# A nanobody against a Frankiaceae MGMT family protein

The surface this nanobody covers runs from a loop near the start of the target, across a largely hydrophobic helical face, to the end of another helix and the acidic loop that follows it. The target is an MGMT family protein from Frankiaceae, possibly just one domain of it. Every structure and binding outcome here is a computer prediction, with nothing measured.

Target sequence: MRIRTGTRIRLGGDEPSPHAAEVLAAVARIPTGKVMTYGDVAEYVGAGTGRTVGAALSRYADDDLPWHRVIRSTGEPNPAAPAEALRRLAAERTPLSA

Starting nanobody: QVQLQESGGGLVQAGGSLRLSCTASGRTFDYLAMGWFRQAPGKEREFVATVGSSGRSTDYADSVKGRFTISRDNAKNTVYLQMNSLKPEDTAVYYCAAKVRFRGFTAENVNYWGQGTQVTVSS

The two are predicted to dock like this:
């Protein structure tokens, strides 16, 4: 006899899956002035896709995590907050094209 | 899984200083927002201070602003609370706390708690 998963309650905050945790840890290590694509992060952690990386960042990244250093393969900034991402990248002197 | 261990509590005279430390075990410290809460006897656990995952963002309870400073050293997986100008009202058990997202850092959304360290400020 097993208790049905849908009847559990969570005490405390939402905890990331193993994949999401690896994504967050990888992104936290991107240096100032450097970037990775969403696909680069997935390749680095050895699992998932650019889409699952984006989902992990959207759900779990705090404002201090350098989520702005993760960019689309087209070179465009994080689509959820492009103006803020560009502001942070510019403040870090990340090379930007016109 | 993160385990948090506080240290640095003790007995101190009013006007004195203490520095609390909280060391996290595990590889995932760098993405966690960290904070301190405290609980005096017969009272609810209350927020003291928080610091974002990179150390850039901080916030403080009004009762400690100007006296307490939170900081973190991600290379050592450690968060600190420097407590200056201590008052008897600061007497409490101090708990290290960690959560995945900075916004809404409340007792209800903490992912990981430490065991607590006693701070006693005598008049």
């Amino acid at each position: 006899m097993r208790i049905r998963t849908g009847t559990r309650i969570r005490l405390g905050g939402d905890e990331p899956s193993p994949h999401a945790a690896e994504v967050l840890a990888a992104v936290a290590r991107i240096p100032t002035g450097k970037v990775m694509t969403y696909g680069d992060v997935a390749e680095y952690v050895g699992a998932g896709t650019g889409r699952t990386v984006g989902a992990a960042l959207s759900r779990y990244a705090d404002d201090d995590l350098p989520w702005h250093r993760v960019i689309r393969s087209t070179g465009e900034p994080n689509p959820a907050a492009p103006a803020e991402a560009l502001r942070r990248l510019a403040a870090e002197r990340t090379p930007l094209s016109a | 899984q993160v385990q948090l261990q506080e240290s640095g509590g003790g007995l101190v005279q009013a006007g004195g200083s203490l520095r609390l430390s909280c060391t996290a075990s595990g590889r995932t410290f760098d993405y966690l927002a960290m904070g301190w809460f405290r609980q005096a006897p017969g009272k609810e656990r209350e927020f003291v201070a928080t610091v974002g995952s990179s150390g850039r963002s901080t916030d403080y309870a009004d009762s400690v602003k100007g006296r307490f400073t939170i900081s973190r050293d991600n290379a050592k997986n450690t968060v600190y609370l420097q407590m200056n100008s201590l008052k008897p009202e600061d007497t409490a058990v101090y708990y290290c706390a960690a959560k995945v997202r900075f916004r809404g850092f409340t007792a209800e959304n903490v992912n990981y708690w430490g065991q607590g360290t006693q701070v006693t400020v005598s008049s």

Numbering is sequential along each chain, with no antibody scheme. Each candidate carries one mutation and is compared with the working design, the best so far.

## The acidic loop and the helix before it

The first candidate changes the binder's Gly55 to Tyr in CDR2, where the glycine backbone hydrogen-bonds to the target's Asp64. What this does to predicted binding is reduce it. The variant has no reliable placement on the target; the turn may need glycine's flexibility or lack room for a ring. Gly55 stays.

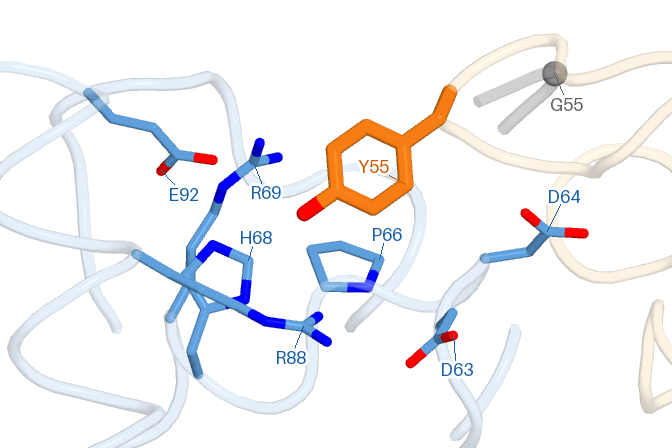
Gly55 to Tyr near the target's Asp63, Asp64 and Pro66, with the old side chain gray, the new one orange and target residues blue. The close-ups each come from a single predicted structure, whose polar contacts are dashed; a bond that most other predictions lack is treated as absent in the text.

In CDR3, Arg101 lies against the target's Arg59 and hydrogen-bonds to the backbone of Ser58 and Arg59. With Arg101 to Asn applied, predicted binding is enhanced, and this becomes the working design. Asn101 bonds to the Tyr60 backbone and rests against Asp62. The binder's Phe102 gains a bond to Asp62, Arg103 a bond to the Ala61 backbone and Asp30 a salt bridge to Arg29, while Ser53 loses its bonds to Asp62 and Leu65. A short, neutral amide probably lets CDR3 settle better than a positive charge beside Arg59 does.

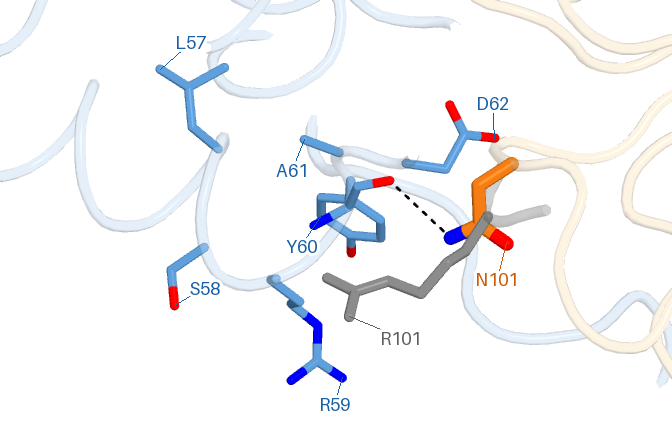
Arg101 to Asn beside the target's Arg59, Tyr60 and Asp62.

The nearby Arg103 hydrogen-bonds to the backbone of the target's Arg59 and Ala61. Think of Arg103 to Leu as a large downgrade to predicted binding. No convincing complex emerges, plausibly because leucine's side chain cannot donate hydrogen bonds to the carbonyls at a helix end. We keep the arginine.

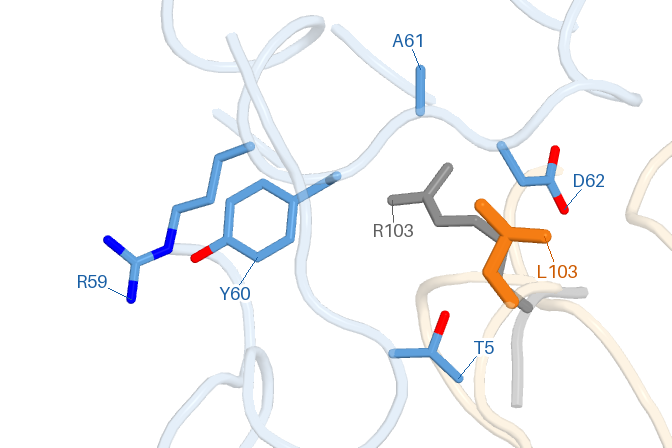
Arg103 to Leu near the target's Arg59 and Ala61.

## CDR1 and the helical face

The binder's Tyr31 lies on the target's Ala21, Leu24 and Ala25. Changing Tyr31 to Val gives what is probably a much worse binder, and the mutation is dropped. Its position on the target is uncertain. Small alanine side chains leave a shallow surface that a flat ring can cover, and I suspect valine is a poor match for that shape.

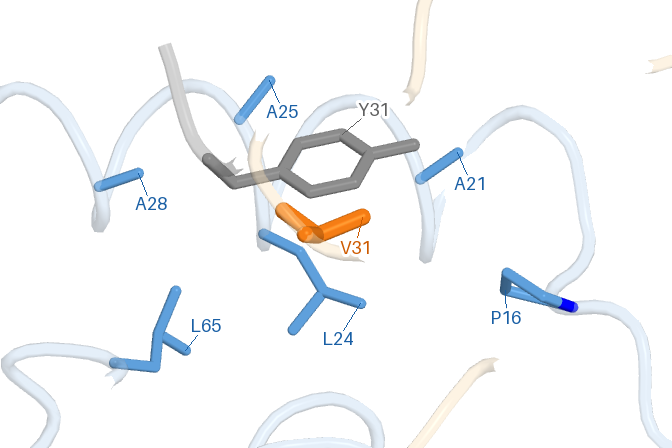
Tyr31 to Val over the target's Ala21, Leu24 and Ala25.

Next comes Tyr31 to Trp, replacing the ring on that same patch with a larger one. Predicted binding falls steeply, so Tyr31 remains. Again there is no dependable pose to inspect. Being aromatic is apparently not enough, and the indole may be too broad for the space.

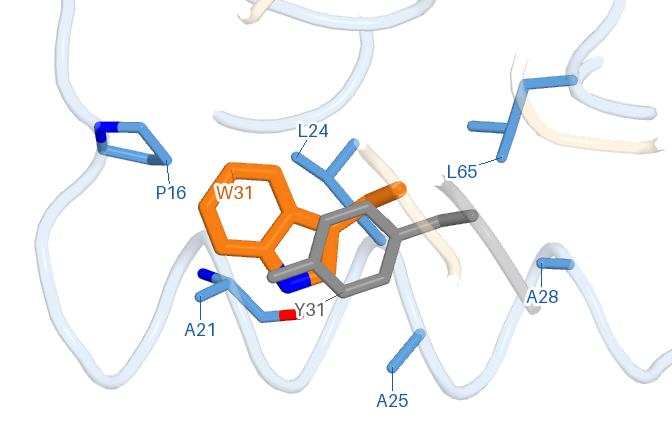
Tyr31 to Trp over the target's Ala21, Leu24 and Ala25.

Thr28, also in CDR1, makes no consistent contact with the target. With Thr28 to Tyr, binding is predicted to strengthen, and the mutation joins the working design. The ring reaches the target's Ala21, Glu22 and Ala25 and hydrogen-bonds to Glu22, although the binder's Tyr112 loses its packing against Glu15. Tyrosine seems suited to this edge, where it can both cover alanines and meet a carboxylate.

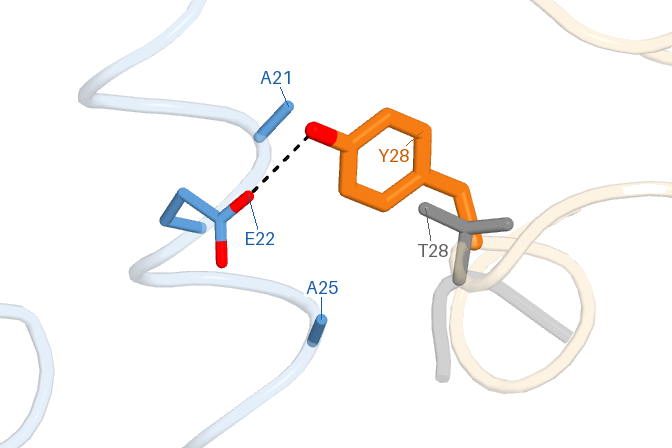
Thr28 to Tyr beside the target's Ala21, Glu22 and Ala25.

## Around Asp62 and Asp64

In CDR2, Ser57 hydrogen-bonds to the target's Asp64. Ser57 to Asn amounts to a downgrade in predicted binding and is set aside. Asparagine keeps that bond, but the backbones of Gly55 and Arg56 lose theirs to Asp64. Farther off, the binder's Asn111 gains a bond to the Gly13 backbone and Tyr112 packs against Glu15 again. The larger side chain may shift the turn that cradles the aspartate.

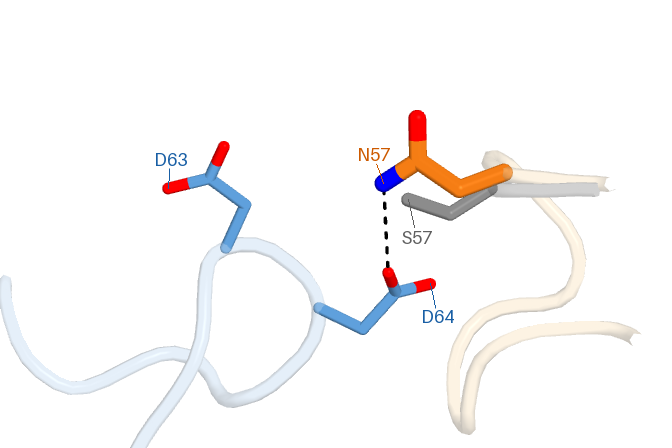
Ser57 to Asn beside the target's Asp63 and Asp64.

The binder's Ser54 nestles against Asp64, bonding through both side chain and backbone. Ser54 to His probably makes a far worse binder here, and is not kept. Histidine retains the backbone bond, touches the target's Ala28, Asp64 and Leu65, and bonds to the Ala28 backbone. Ser53 and Ser57 gain bonds, but in CDR3 Asn101 trades the Tyr60 backbone for that of Ala61, and Arg103 lets go of Arg59 and Ala61. The cost may lie in that CDR3 disturbance more than in the local fit.

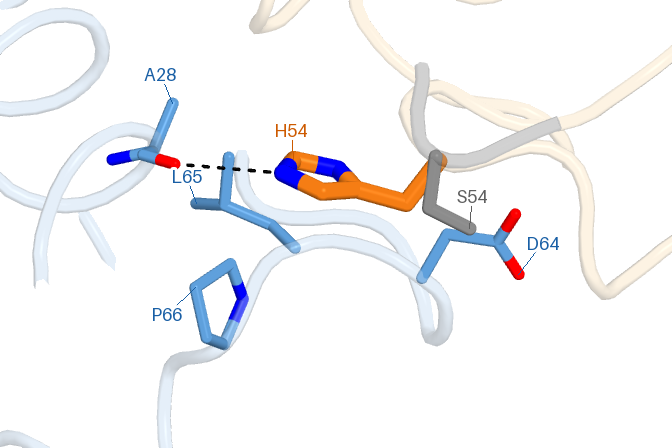
Ser54 to His among the target's Ala28, Asp64 and Leu65.

Phe102 in CDR3 holds the target's Asp62 through a backbone hydrogen bond. What Phe102 to Met does to predicted binding is improve it, and the working design takes it on. Met102 makes the same bond, so the contacts do not explain the gain. Perhaps a flexible side chain is easier for the loop to accommodate.

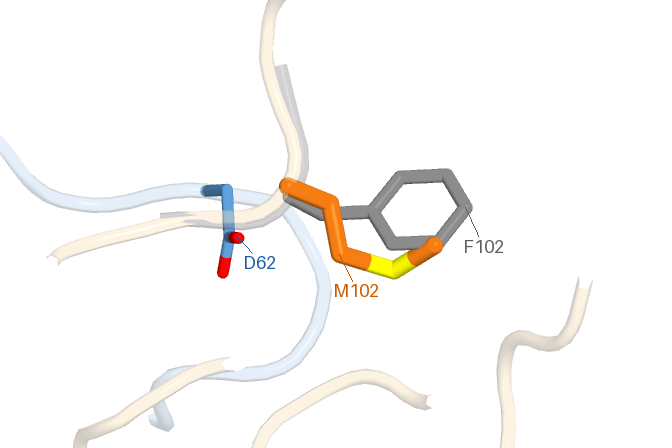
Phe102 to Met beside the target's Asp62.

By now the binder's Arg56 only grazes Asp64. With Arg56 to Ile, predicted binding is essentially maintained, and the working design keeps arginine. Ile56 bonds to Asp64 through its backbone, which suggests that the positive charge contributes little here despite the acidic neighbor.

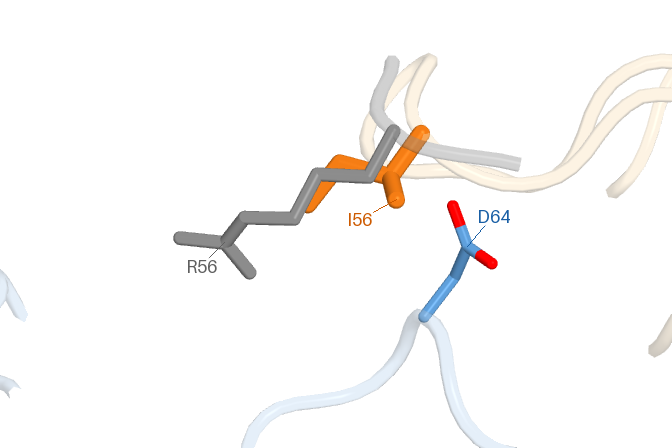
Arg56 to Ile beside the target's Asp64.

Ser54 to His is now tried with Met102 in place, the serine still nestled against Asp64 and bonded to it. This time it is a neutral mutation for predicted binding, and Ser54 stays. Histidine touches the target's Ala28 and Pro66, bonds to the backbones of Ala28 and Asp64, and keeps its own backbone bond to Asp64. No CDR3 bonds are lost. The two histidine candidates differ only at position 102, so tolerance may depend on how CDR3 sits.

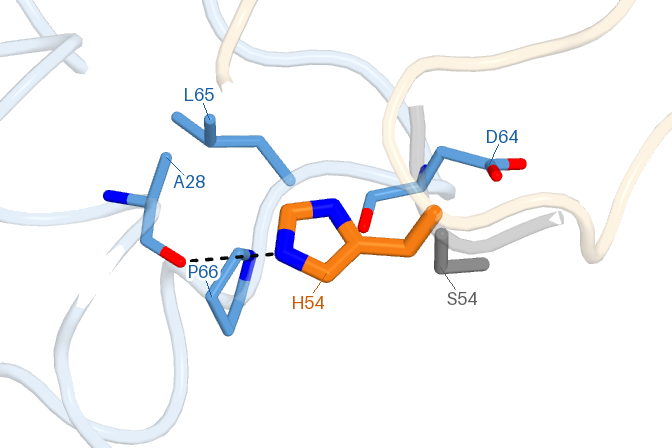
Ser54 to His in the Met102 design, near the target's Ala28, Asp64 and Pro66.

## The Glu15 loop and the adjoining helix

Asn111, late in CDR3, rests against the target's Glu15. Asn111 to Leu is probably a much worse binder and is discarded. Leucine touches both Gly13 and Glu15, but across the interface the binder's Arg27 loses its backbone bond to Arg29 and Tyr28 its packing against Glu22. A hydrophobic group may suit this polar loop poorly and nudge CDR1 out of place.

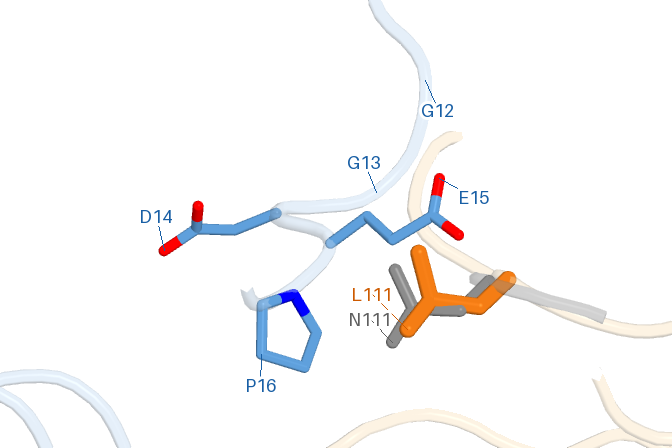
Asn111 to Leu beside the target's Gly13 and Glu15.

The binder's Tyr31 now covers Pro16 as well as Ala21, Leu24 and Ala25. Changing Tyr31 to Gly reduces predicted binding, so tyrosine stays. Glycine scarcely reaches the helix, Tyr28 loses its bond to Glu22, and CDR2 rearranges around Asp64. Uncovering the hydrophobic patch is the likely cost. The drop is milder than with valine or tryptophan, though those were made in an earlier working design.

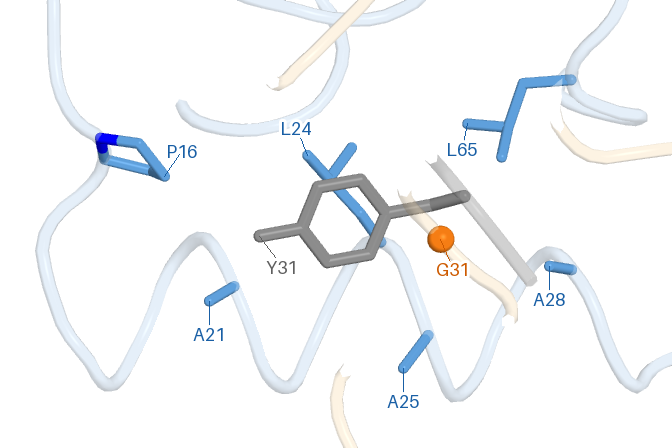
Tyr31 to Gly over the target's Pro16, Ala21, Leu24 and Ala25.

## CDR2 and CDR3 against the target's loops

Ser53 in CDR2 only brushes the target's Asp64 and Leu65. With Ser53 to Asp, predicted binding is greatly reduced, and we keep serine. The variant finds no trustworthy pose; repulsion between the new carboxylate and the acidic loop is a reasonable guess at why.

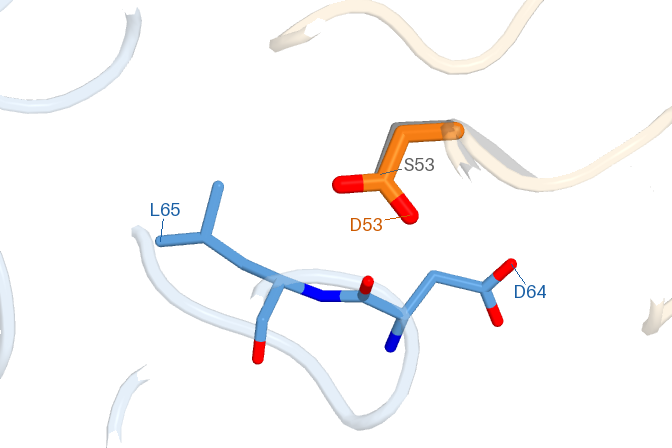
Ser53 to Asp near the target's Asp64 and Leu65, with the variant overlaid on the earlier design's pose.

Asn109 in CDR3 makes glancing contact with the target's Gly13. Think of Asn109 to Pro as a downgrade to predicted binding, which we leave behind. Proline makes no lasting contact. So little is lost directly that its constraint on the CDR3 backbone seems the likelier cause.

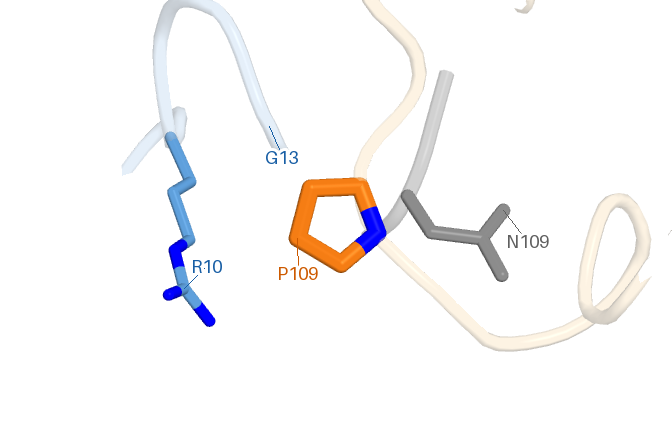
Asn109 to Pro near the target's Arg10 and Gly13.

The binder's Gly52 sits just within reach of Asp64. Gly52 to His probably yields a far worse binder, so glycine is retained. The complex cannot be placed with confidence, perhaps because an imidazole crowds the start of the CDR2 turn.

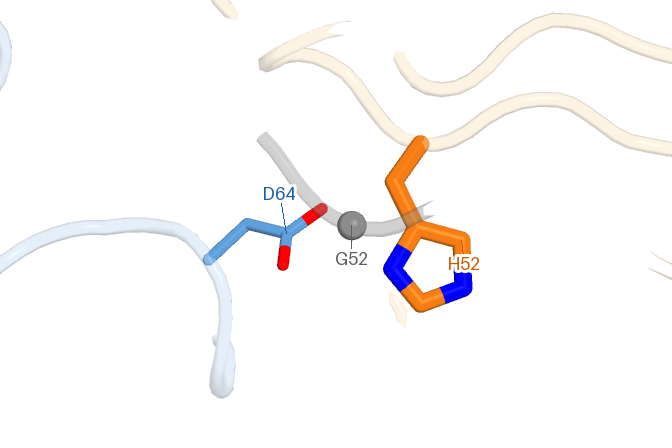
Gly52 to His near the target's Asp64.

## The resulting complex

The best design carries Thr28 to Tyr, Arg101 to Asn and Phe102 to Met. It is predicted to bind far better than the starting nanobody, with moderate confidence in the modelled interface.

Final nanobody: QVQLQESGGGLVQAGGSLRLSCTASGRYFDYLAMGWFRQAPGKEREFVATVGSSGRSTDYADSVKGRFTISRDNAKNTVYLQMNSLKPEDTAVYYCAAKVNMRGFTAENVNYWGQGTQVTVSS

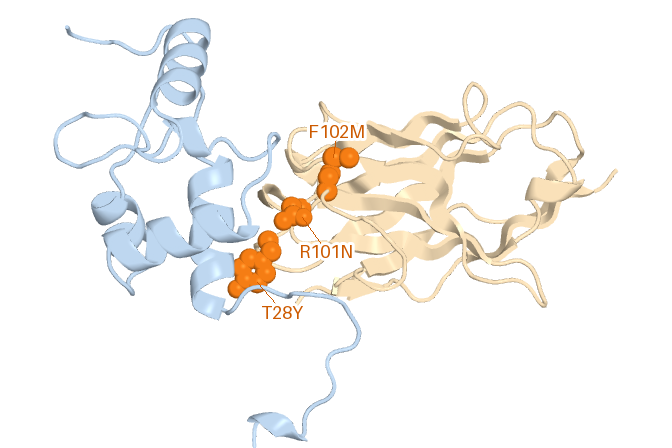
The whole final complex, with the target pale blue, the binder pale orange and side chains that differ from the start as orange spheres.

## What this surface asks of a binder

On the helical face, the predictions favor tyrosine at binder position 31, covering Pro16, Ala21, Leu24 and Ala25, and another at 28 that reaches Glu22. Beside them, the binder's Arg27 and Asp30 pair with Glu22 and Arg29, though neither was varied.

From the target's Arg59 to Asp62, they favor hydrogen bonding: a short amide at 101, arginine at 103 and a backbone bond from 102, where methionine outperforms phenylalanine. Asp64 seems best served by a compact CDR2, with glycines at 52 and 55 and serines at 53, 54 and 57. Position 56 tolerates isoleucine. Asn111 and Tyr112 supply polar company for Glu15.

The predictions argue against replacing Tyr31 with valine, tryptophan or glycine, and against bulk at 52 or 55, an acid at 53, leucine at 103 or 111, and proline at 109. Histidine at 54 is at best neutral.